# Reshaping an antibody Fv against a HicB-family protein

The target is a HicB-family protein from Methanoculleus, annotated as a predicted nuclease of the RNase H fold; the sequence may be one domain of it. The site spans a helix face and neighbouring strands and loops.

Target: MEFTVVIQKAEEGGFWAEVPALPGCYSQGETVEETLENIREAIEGHVEALRQEGQGVPPEEDLIIGRVRVSEGVA

Starting binder: VH: QVQLQQSGPELVKPGASVKISCKASGYISKFPFMSWVKQRPGEGPEWIGRIVIPPGDTSSTGKFKDKATLTADKSSNTAYIHLSSLTSEDSAVYFCARSKTSHYLHYWGQGTTLTVSS VL: DIQMTQSPASLSASVGEAVTITCRLSENVLHHLAWYQQKQGKSPQLLVYRASRLEEGVPSRFSGSGSGTQFSLKINSLQPEDFGTYYCQHGIGVTLTFGGGTKLEIK

All structures and binding changes here come from a computer model, not from measurement. Numbering is sequential along each chain. Binder residues are marked heavy-chain or light-chain; unmarked residues are the target's. Each mutant is built on the baseline, the best design so far.

## Mutant 1

Q: Is the predicted effect of heavy-chain K30S with light-chain H31R and H32F on affinity positive, negative or null?

A: Negative, so the baseline stays. In CDR-H1, heavy-chain Lys30 lies against Glu12, which the shorter serine only grazes. In CDR-L1, light-chain Phe32 packs against Glu41 and Gly45 but cannot make histidine's hydrogen bond to the Glu41 backbone. Light-chain position 31 has no steady contact either way. Heavy-chain Tyr104 also loses its bond to Glu41, so weaker polar anchoring may be responsible.

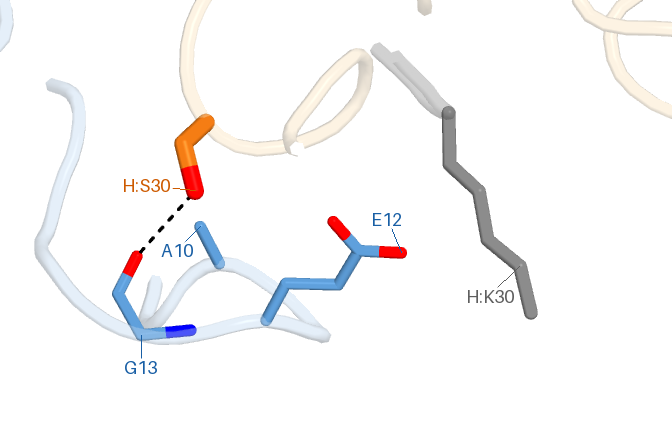
Heavy-chain K30S near Ala10, Glu12 and Gly13, with the old binder overlaid on the new pose (old side chain gray, new orange, target blue). Throughout, dashed lines are the polar contacts of just the one model drawn; the text follows the consensus of the predictions, so the two can differ.

## Mutant 2

Q: True or false: with heavy-chain Y27L, I28V and S99K, predicted binding falls below the baseline.

A: False; it is about the same, and the changes are dropped. In CDR-H1, heavy-chain Leu27 gives up tyrosine's packing and its hydrogen bond to Glu30, and Val28 loses a faint touch on Glu12. Heavy-chain position 99 bonds to Gln28 through its backbone, which lysine preserves. New contacts from heavy-chain Ser102 to Asn38 and Ala42 may offset the losses.

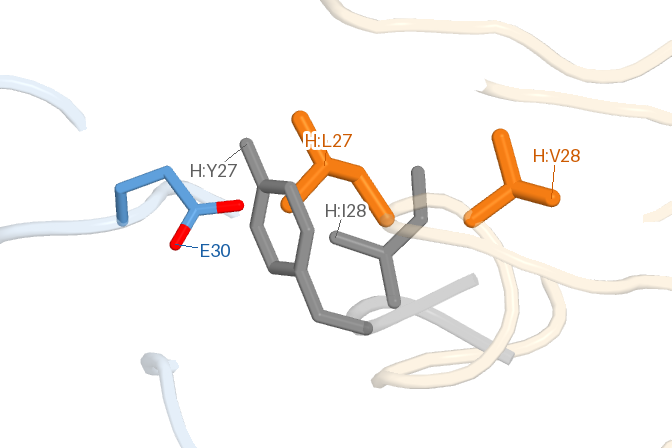
Heavy-chain Y27L and I28V near Glu30, with the old binder overlaid on the new pose.

## Mutant 3

Q: Does heavy-chain D57H and T101P with light-chain E27Y enhance predicted binding?

A: No, it reduces it, and the baseline stays. The model cannot place this mutant reliably. The changes replace heavy-chain Asp57, which hydrogen-bonds to Tyr26 from CDR-H2, heavy-chain Thr101 against Asn38, and light-chain Glu27 against Gln52. Proline could also distort CDR-H3.

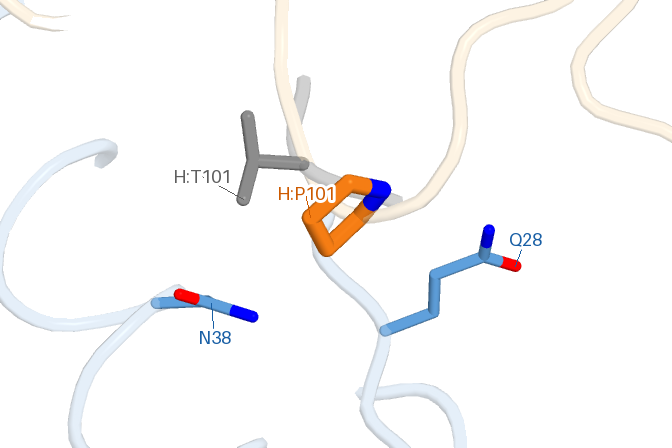
Heavy-chain T101P with Gln28 and Asn38.

## Mutant 4

Q: What effect are heavy-chain I28T and Y104R with light-chain I92S predicted to have on affinity?

A: Strongly negative, with no trustworthy pose; all are discarded. In the baseline, light-chain Ile92 of CDR-L3 covers Gly45, Glu48 and Ala49, a helix patch that small, polar serine probably fills poorly. Heavy-chain Tyr104 packs against and bonds to Glu41, while heavy-chain Ile28 only brushes Glu12.

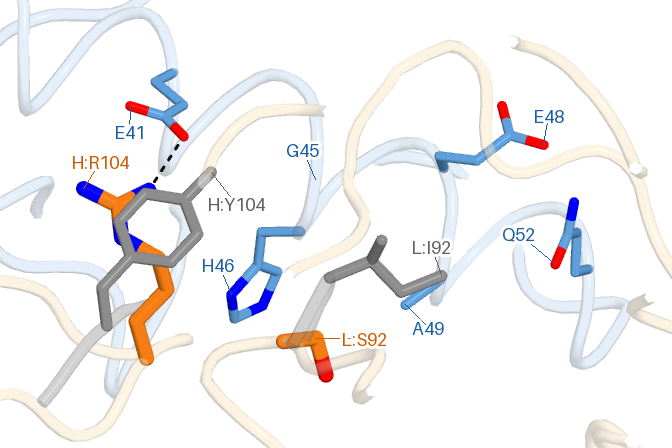
Light-chain I92S and heavy-chain Y104R with Glu41, Gly45, Glu48 and Ala49.

## Mutant 5

Q: True or false: with heavy-chain K30S and H103F and light-chain H32F, the binder is expected to bind less well.

A: True, so the baseline holds. The pose is uncertain. Both replaced histidines contact Glu41, and heavy-chain Lys30 contacts Glu12, so the mutant may strip too many polar partners from these acids.

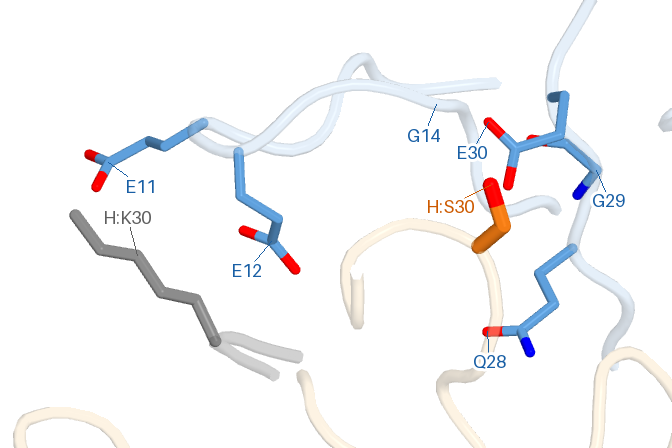
Heavy-chain K30S near Glu11, Glu12 and Glu30, with the mutant overlaid on the earlier pose.

## Mutant 6

Q: Do heavy-chain Y27N and light-chain N28D and I92V enhance modelled binding?

A: No, they reduce it greatly and are dropped. No dependable pose emerges. Heavy-chain Asn27 lacks the ring that lies on Glu12 and Glu30, and light-chain Val92 offers the helix less bulk. Light-chain Asn28 bonds to Gln52 through its backbone; aspartate there adds negative charge near an acidic surface.

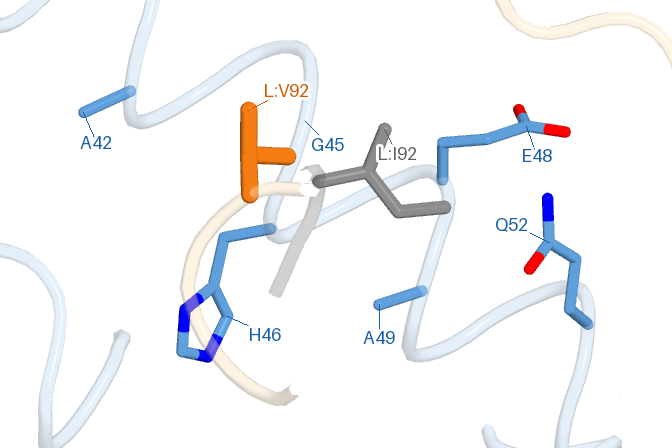
Light-chain I92V with Gly45, His46, Glu48 and Ala49.

## Mutant 7

Q: Is the predicted effect of heavy-chain K30S and F31L with light-chain I92L positive, negative or null?

A: Positive; this becomes the baseline. Light-chain Leu92 keeps the packing on Gly45, Glu48 and Ala49, although the backbone bond to His46 goes. Heavy-chain Ser30 again loosens contact with Glu12, and heavy-chain Leu31 skims Gln28 as phenylalanine did. Leucine's shape may suit the helix, but the contacts do not explain the gain.

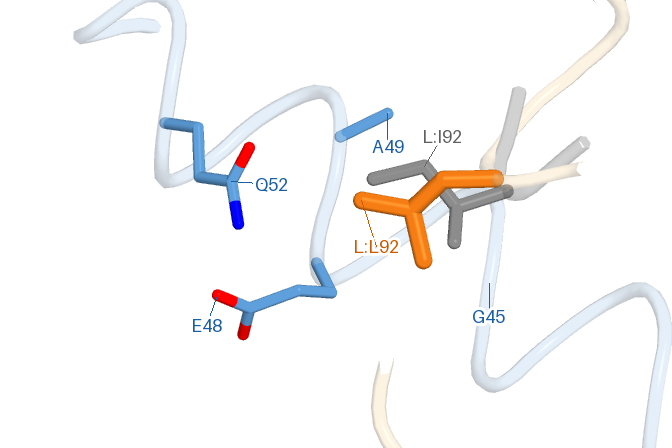
Light-chain I92L with Gly45, Glu48, Ala49 and Gln52.

## Mutant 8

Q: True or false: heavy-chain R98L with light-chain L30R and H32R weakens predicted binding.

A: True, and the baseline stays. Both CDR-L1 arginines form salt bridges with Glu44 and Glu48, where the old residues only packed against the helix. However, heavy-chain Leu98 loses arginine's bond to Gln28, light-chain Asn28 releases Gln52, and light-chain Leu92 leaves Gly45. Exposed salt bridges may not repay those losses.

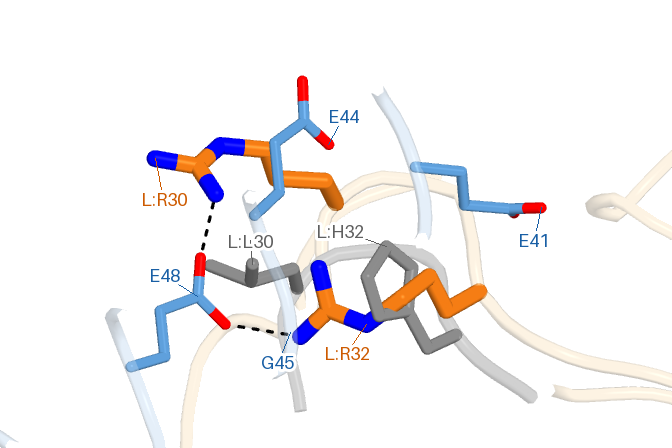
Light-chain L30R and H32R with Glu41, Glu44, Gly45 and Glu48.

## Mutant 9

Q: Do heavy-chain S30R, L31F and M34L enhance predicted binding?

A: No, it is essentially unaltered, and none is kept. Heavy-chain Arg30 reaches Glu30 for a salt bridge that serine cannot make, while Phe31 and Leu34 of that chain have no steady contact. CDR-H2 gains packing on Trp16 and Tyr26 as CDR-H3 loses some on Asn38 and Glu41, apparently an even trade.

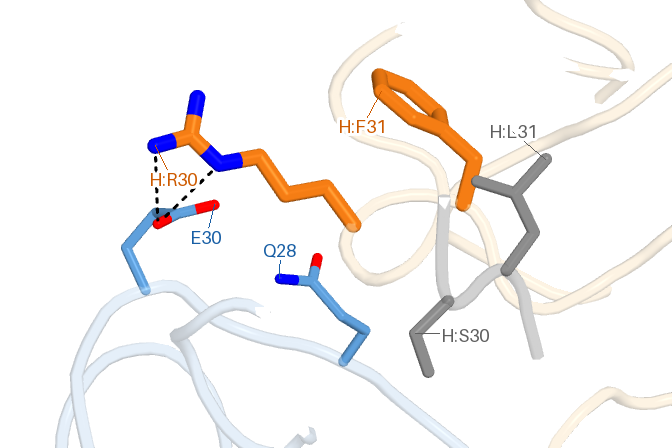
Heavy-chain S30R and L31F near Gln28 and Glu30, with the old binder overlaid on the new pose.

## Mutant 10

Q: How are heavy-chain L31P and D57N with light-chain L92I expected to affect affinity?

A: Negatively, so the baseline stands. Heavy-chain Pro31 gains packing on Trp16 and Gln28, and heavy-chain Asn57 keeps the Tyr26 bond. Light-chain Ile92 regains the His46 backbone bond but loses Glu48, and heavy-chain Arg50 lets go of Gly24. This fits a preference for leucine at light-chain 92 without proving one.

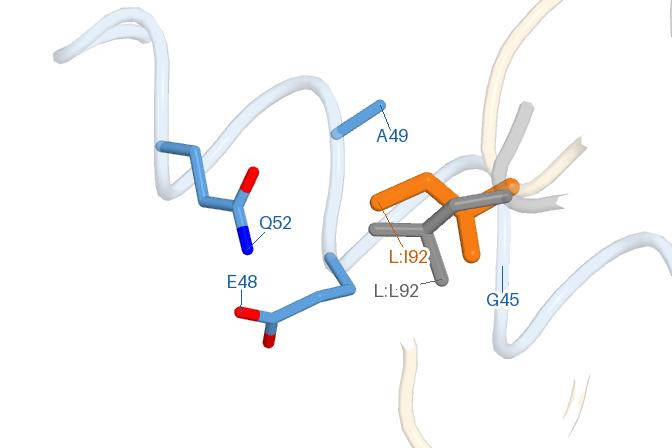
Light-chain L92I with Gly45, Glu48, Ala49 and Gln52.

## Mutant 11

Q: True or false: heavy-chain H103F with light-chain H31R and V94I lowers predicted affinity.

A: False; it rises, and this becomes the baseline. In CDR-L3, light-chain Ile94 keeps valine's contact with Gly24 and extends to His46, plausibly filling more space. Heavy-chain Phe103 stays against Glu41 but loses Ala42. Light-chain Arg31 has no steady contact, though its charge may suit the acidic helix.

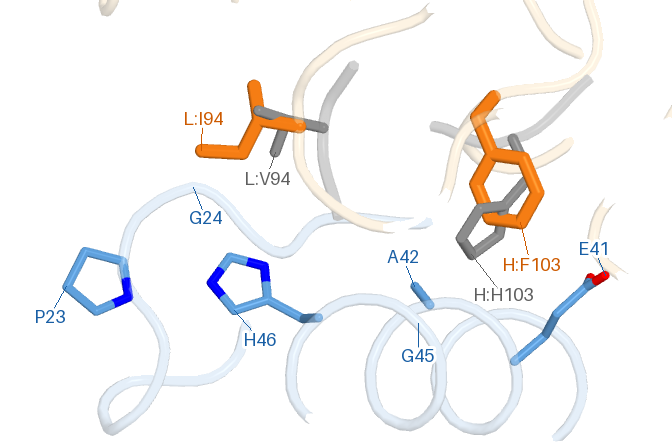
Light-chain V94I and heavy-chain H103F with Gly24, Glu41, Ala42 and His46.

## Mutant 12

Q: Do heavy-chain F33I and F103V with light-chain L30I and G93H enhance computed binding?

A: No, they reduce it sharply and are discarded. The model finds no convincing pose. The heavy-chain changes remove rings lying on Tyr26, Ser27 and Glu41. Light-chain L30I reshapes a contact with Glu44 and Glu48, and histidine may crowd the helix where light-chain Gly93 passes close by.

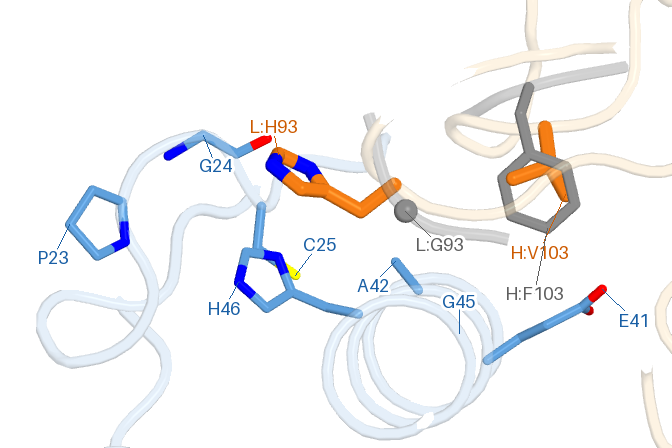
Light-chain G93H and heavy-chain F103V with Gly24, Glu41, Gly45 and His46.

## Mutant 13

Q: Is the predicted effect of heavy-chain P32A and M34E with light-chain H32F and E55A positive, negative or null?

A: Strongly positive; all four enter the baseline. Heavy-chain Ala32 gives up proline's contact with Gln28, but heavy-chain Ser29 now bonds to Gln28, and heavy-chain Ser30 to the Phe15 backbone. Removing proline may let CDR-H1 settle against the strands. Heavy-chain Glu34 and light-chain Ala55 make no steady contact.

Light-chain Phe32 trades Glu44 for Gly45, whose lack of a side chain leaves room for a ring. H32F also appears in Mutants 1 and 5, so any benefit probably depends on its surroundings.

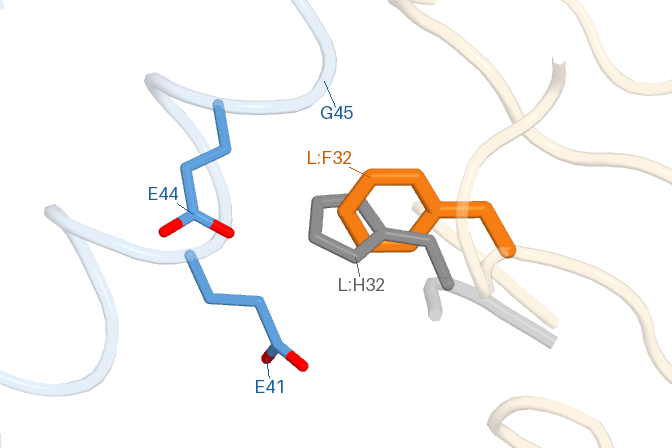
Light-chain H32F with Glu41, Glu44 and Gly45.

## Mutant 14

Q: True or false: heavy-chain S30K and D57L with light-chain G93E leaves predicted binding weaker.

A: True, much weaker, so the baseline stays. The pose is unreliable. Heavy-chain Ser30 now nestles against Gly14, Phe15 and Trp16, where lysine may no longer fit. Heavy-chain Leu57 cannot hydrogen-bond to Tyr26, and light-chain Glu93 brings bulk and negative charge toward the acidic helix.

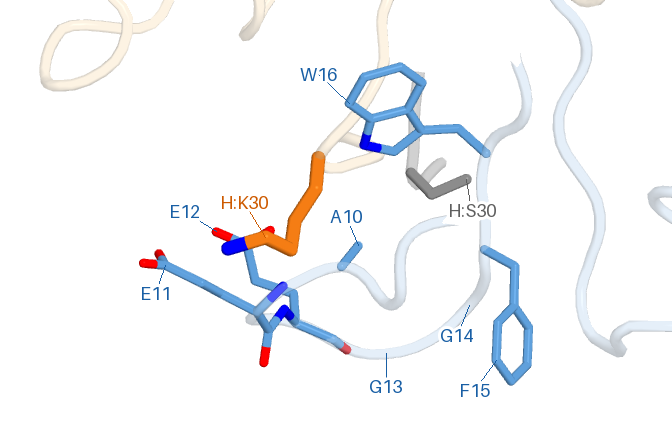
Heavy-chain S30K near Gly14, Phe15 and Trp16, with the mutant overlaid on the earlier pose.

## Mutant 15

Q: Do heavy-chain F33I and light-chain N28Y and I94D enhance predicted binding?

A: No, they reduce it greatly and are dropped. The mutant cannot be docked with confidence. Heavy-chain Phe33 again loses the ring that meets Tyr26, light-chain Asp94 puts a charge where isoleucine packs against His46, and light-chain Tyr28 adds bulk beside Gln52. Any of these could contribute.

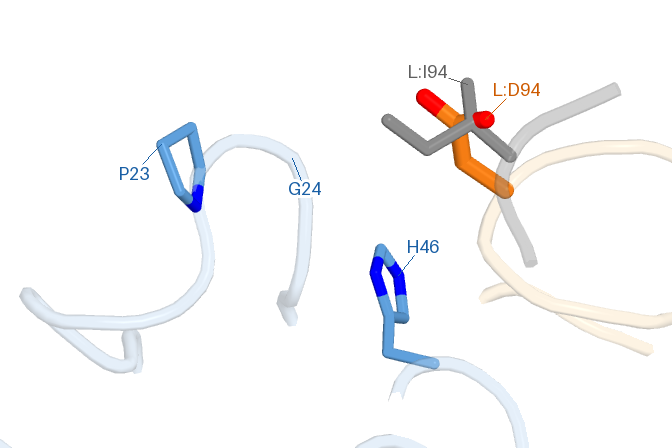
Light-chain I94D with Pro23, Gly24 and His46.

## The resulting design

Mutant 13 is the best overall, with a confidently modelled interface and far better predicted binding than the start. It carries heavy-chain K30S, F31L, P32A, M34E and H103F, and light-chain H31R, H32F, E55A, I92L and V94I.

Final binder: VH: QVQLQQSGPELVKPGASVKISCKASGYISSLAFESWVKQRPGEGPEWIGRIVIPPGDTSSTGKFKDKATLTADKSSNTAYIHLSSLTSEDSAVYFCARSKTSFYLHYWGQGTTLTVSS VL: DIQMTQSPASLSASVGEAVTITCRLSENVLRFLAWYQQKQGKSPQLLVYRASRLAEGVPSRFSGSGSGTQFSLKINSLQPEDFGTYYCQHGLGITLTFGGGTKLEIK

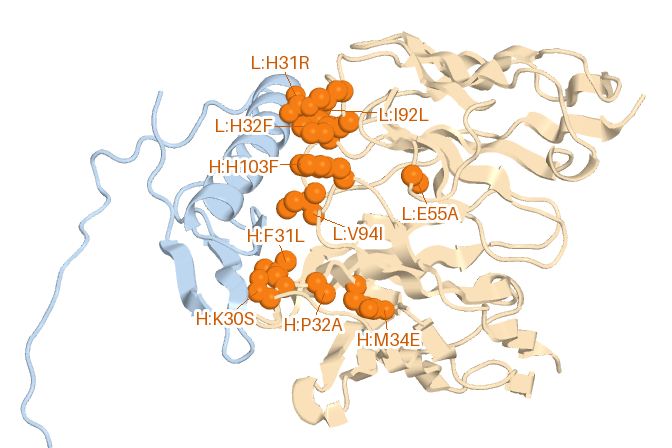
The whole final complex, target pale blue and binder pale orange, with side chains that differ from the start as orange spheres.

## What this target wants

Changes come in groups, so single-position preferences are inferences. On the strands, the predictions favor small, polar heavy-chain Ser30 against Phe15, and hydrophobic heavy-chain Leu31, Phe33, Val52, Pro54 and Pro55 around Trp16 and Tyr26. Heavy-chain Asp57 and Arg50 add hydrogen bonds to Tyr26 and the Gly24 backbone.

On the helix, they favor light-chain Leu92 over Gly45 and Ala49, light-chain Ile94 against His46, and rings at light-chain 32 and heavy-chain 103 beside Glu41. Light-chain Arg31 pairs with Glu41 and Glu44, and light-chain Arg50 with Glu41.

The predictions argue against shrinking light-chain 92, enlarging light-chain Gly93, putting acids in CDR-L3, removing the heavy-chain Phe33 ring or replacing heavy-chain Asp57. Extra salt bridges are not favored when they cost existing packing and hydrogen bonds.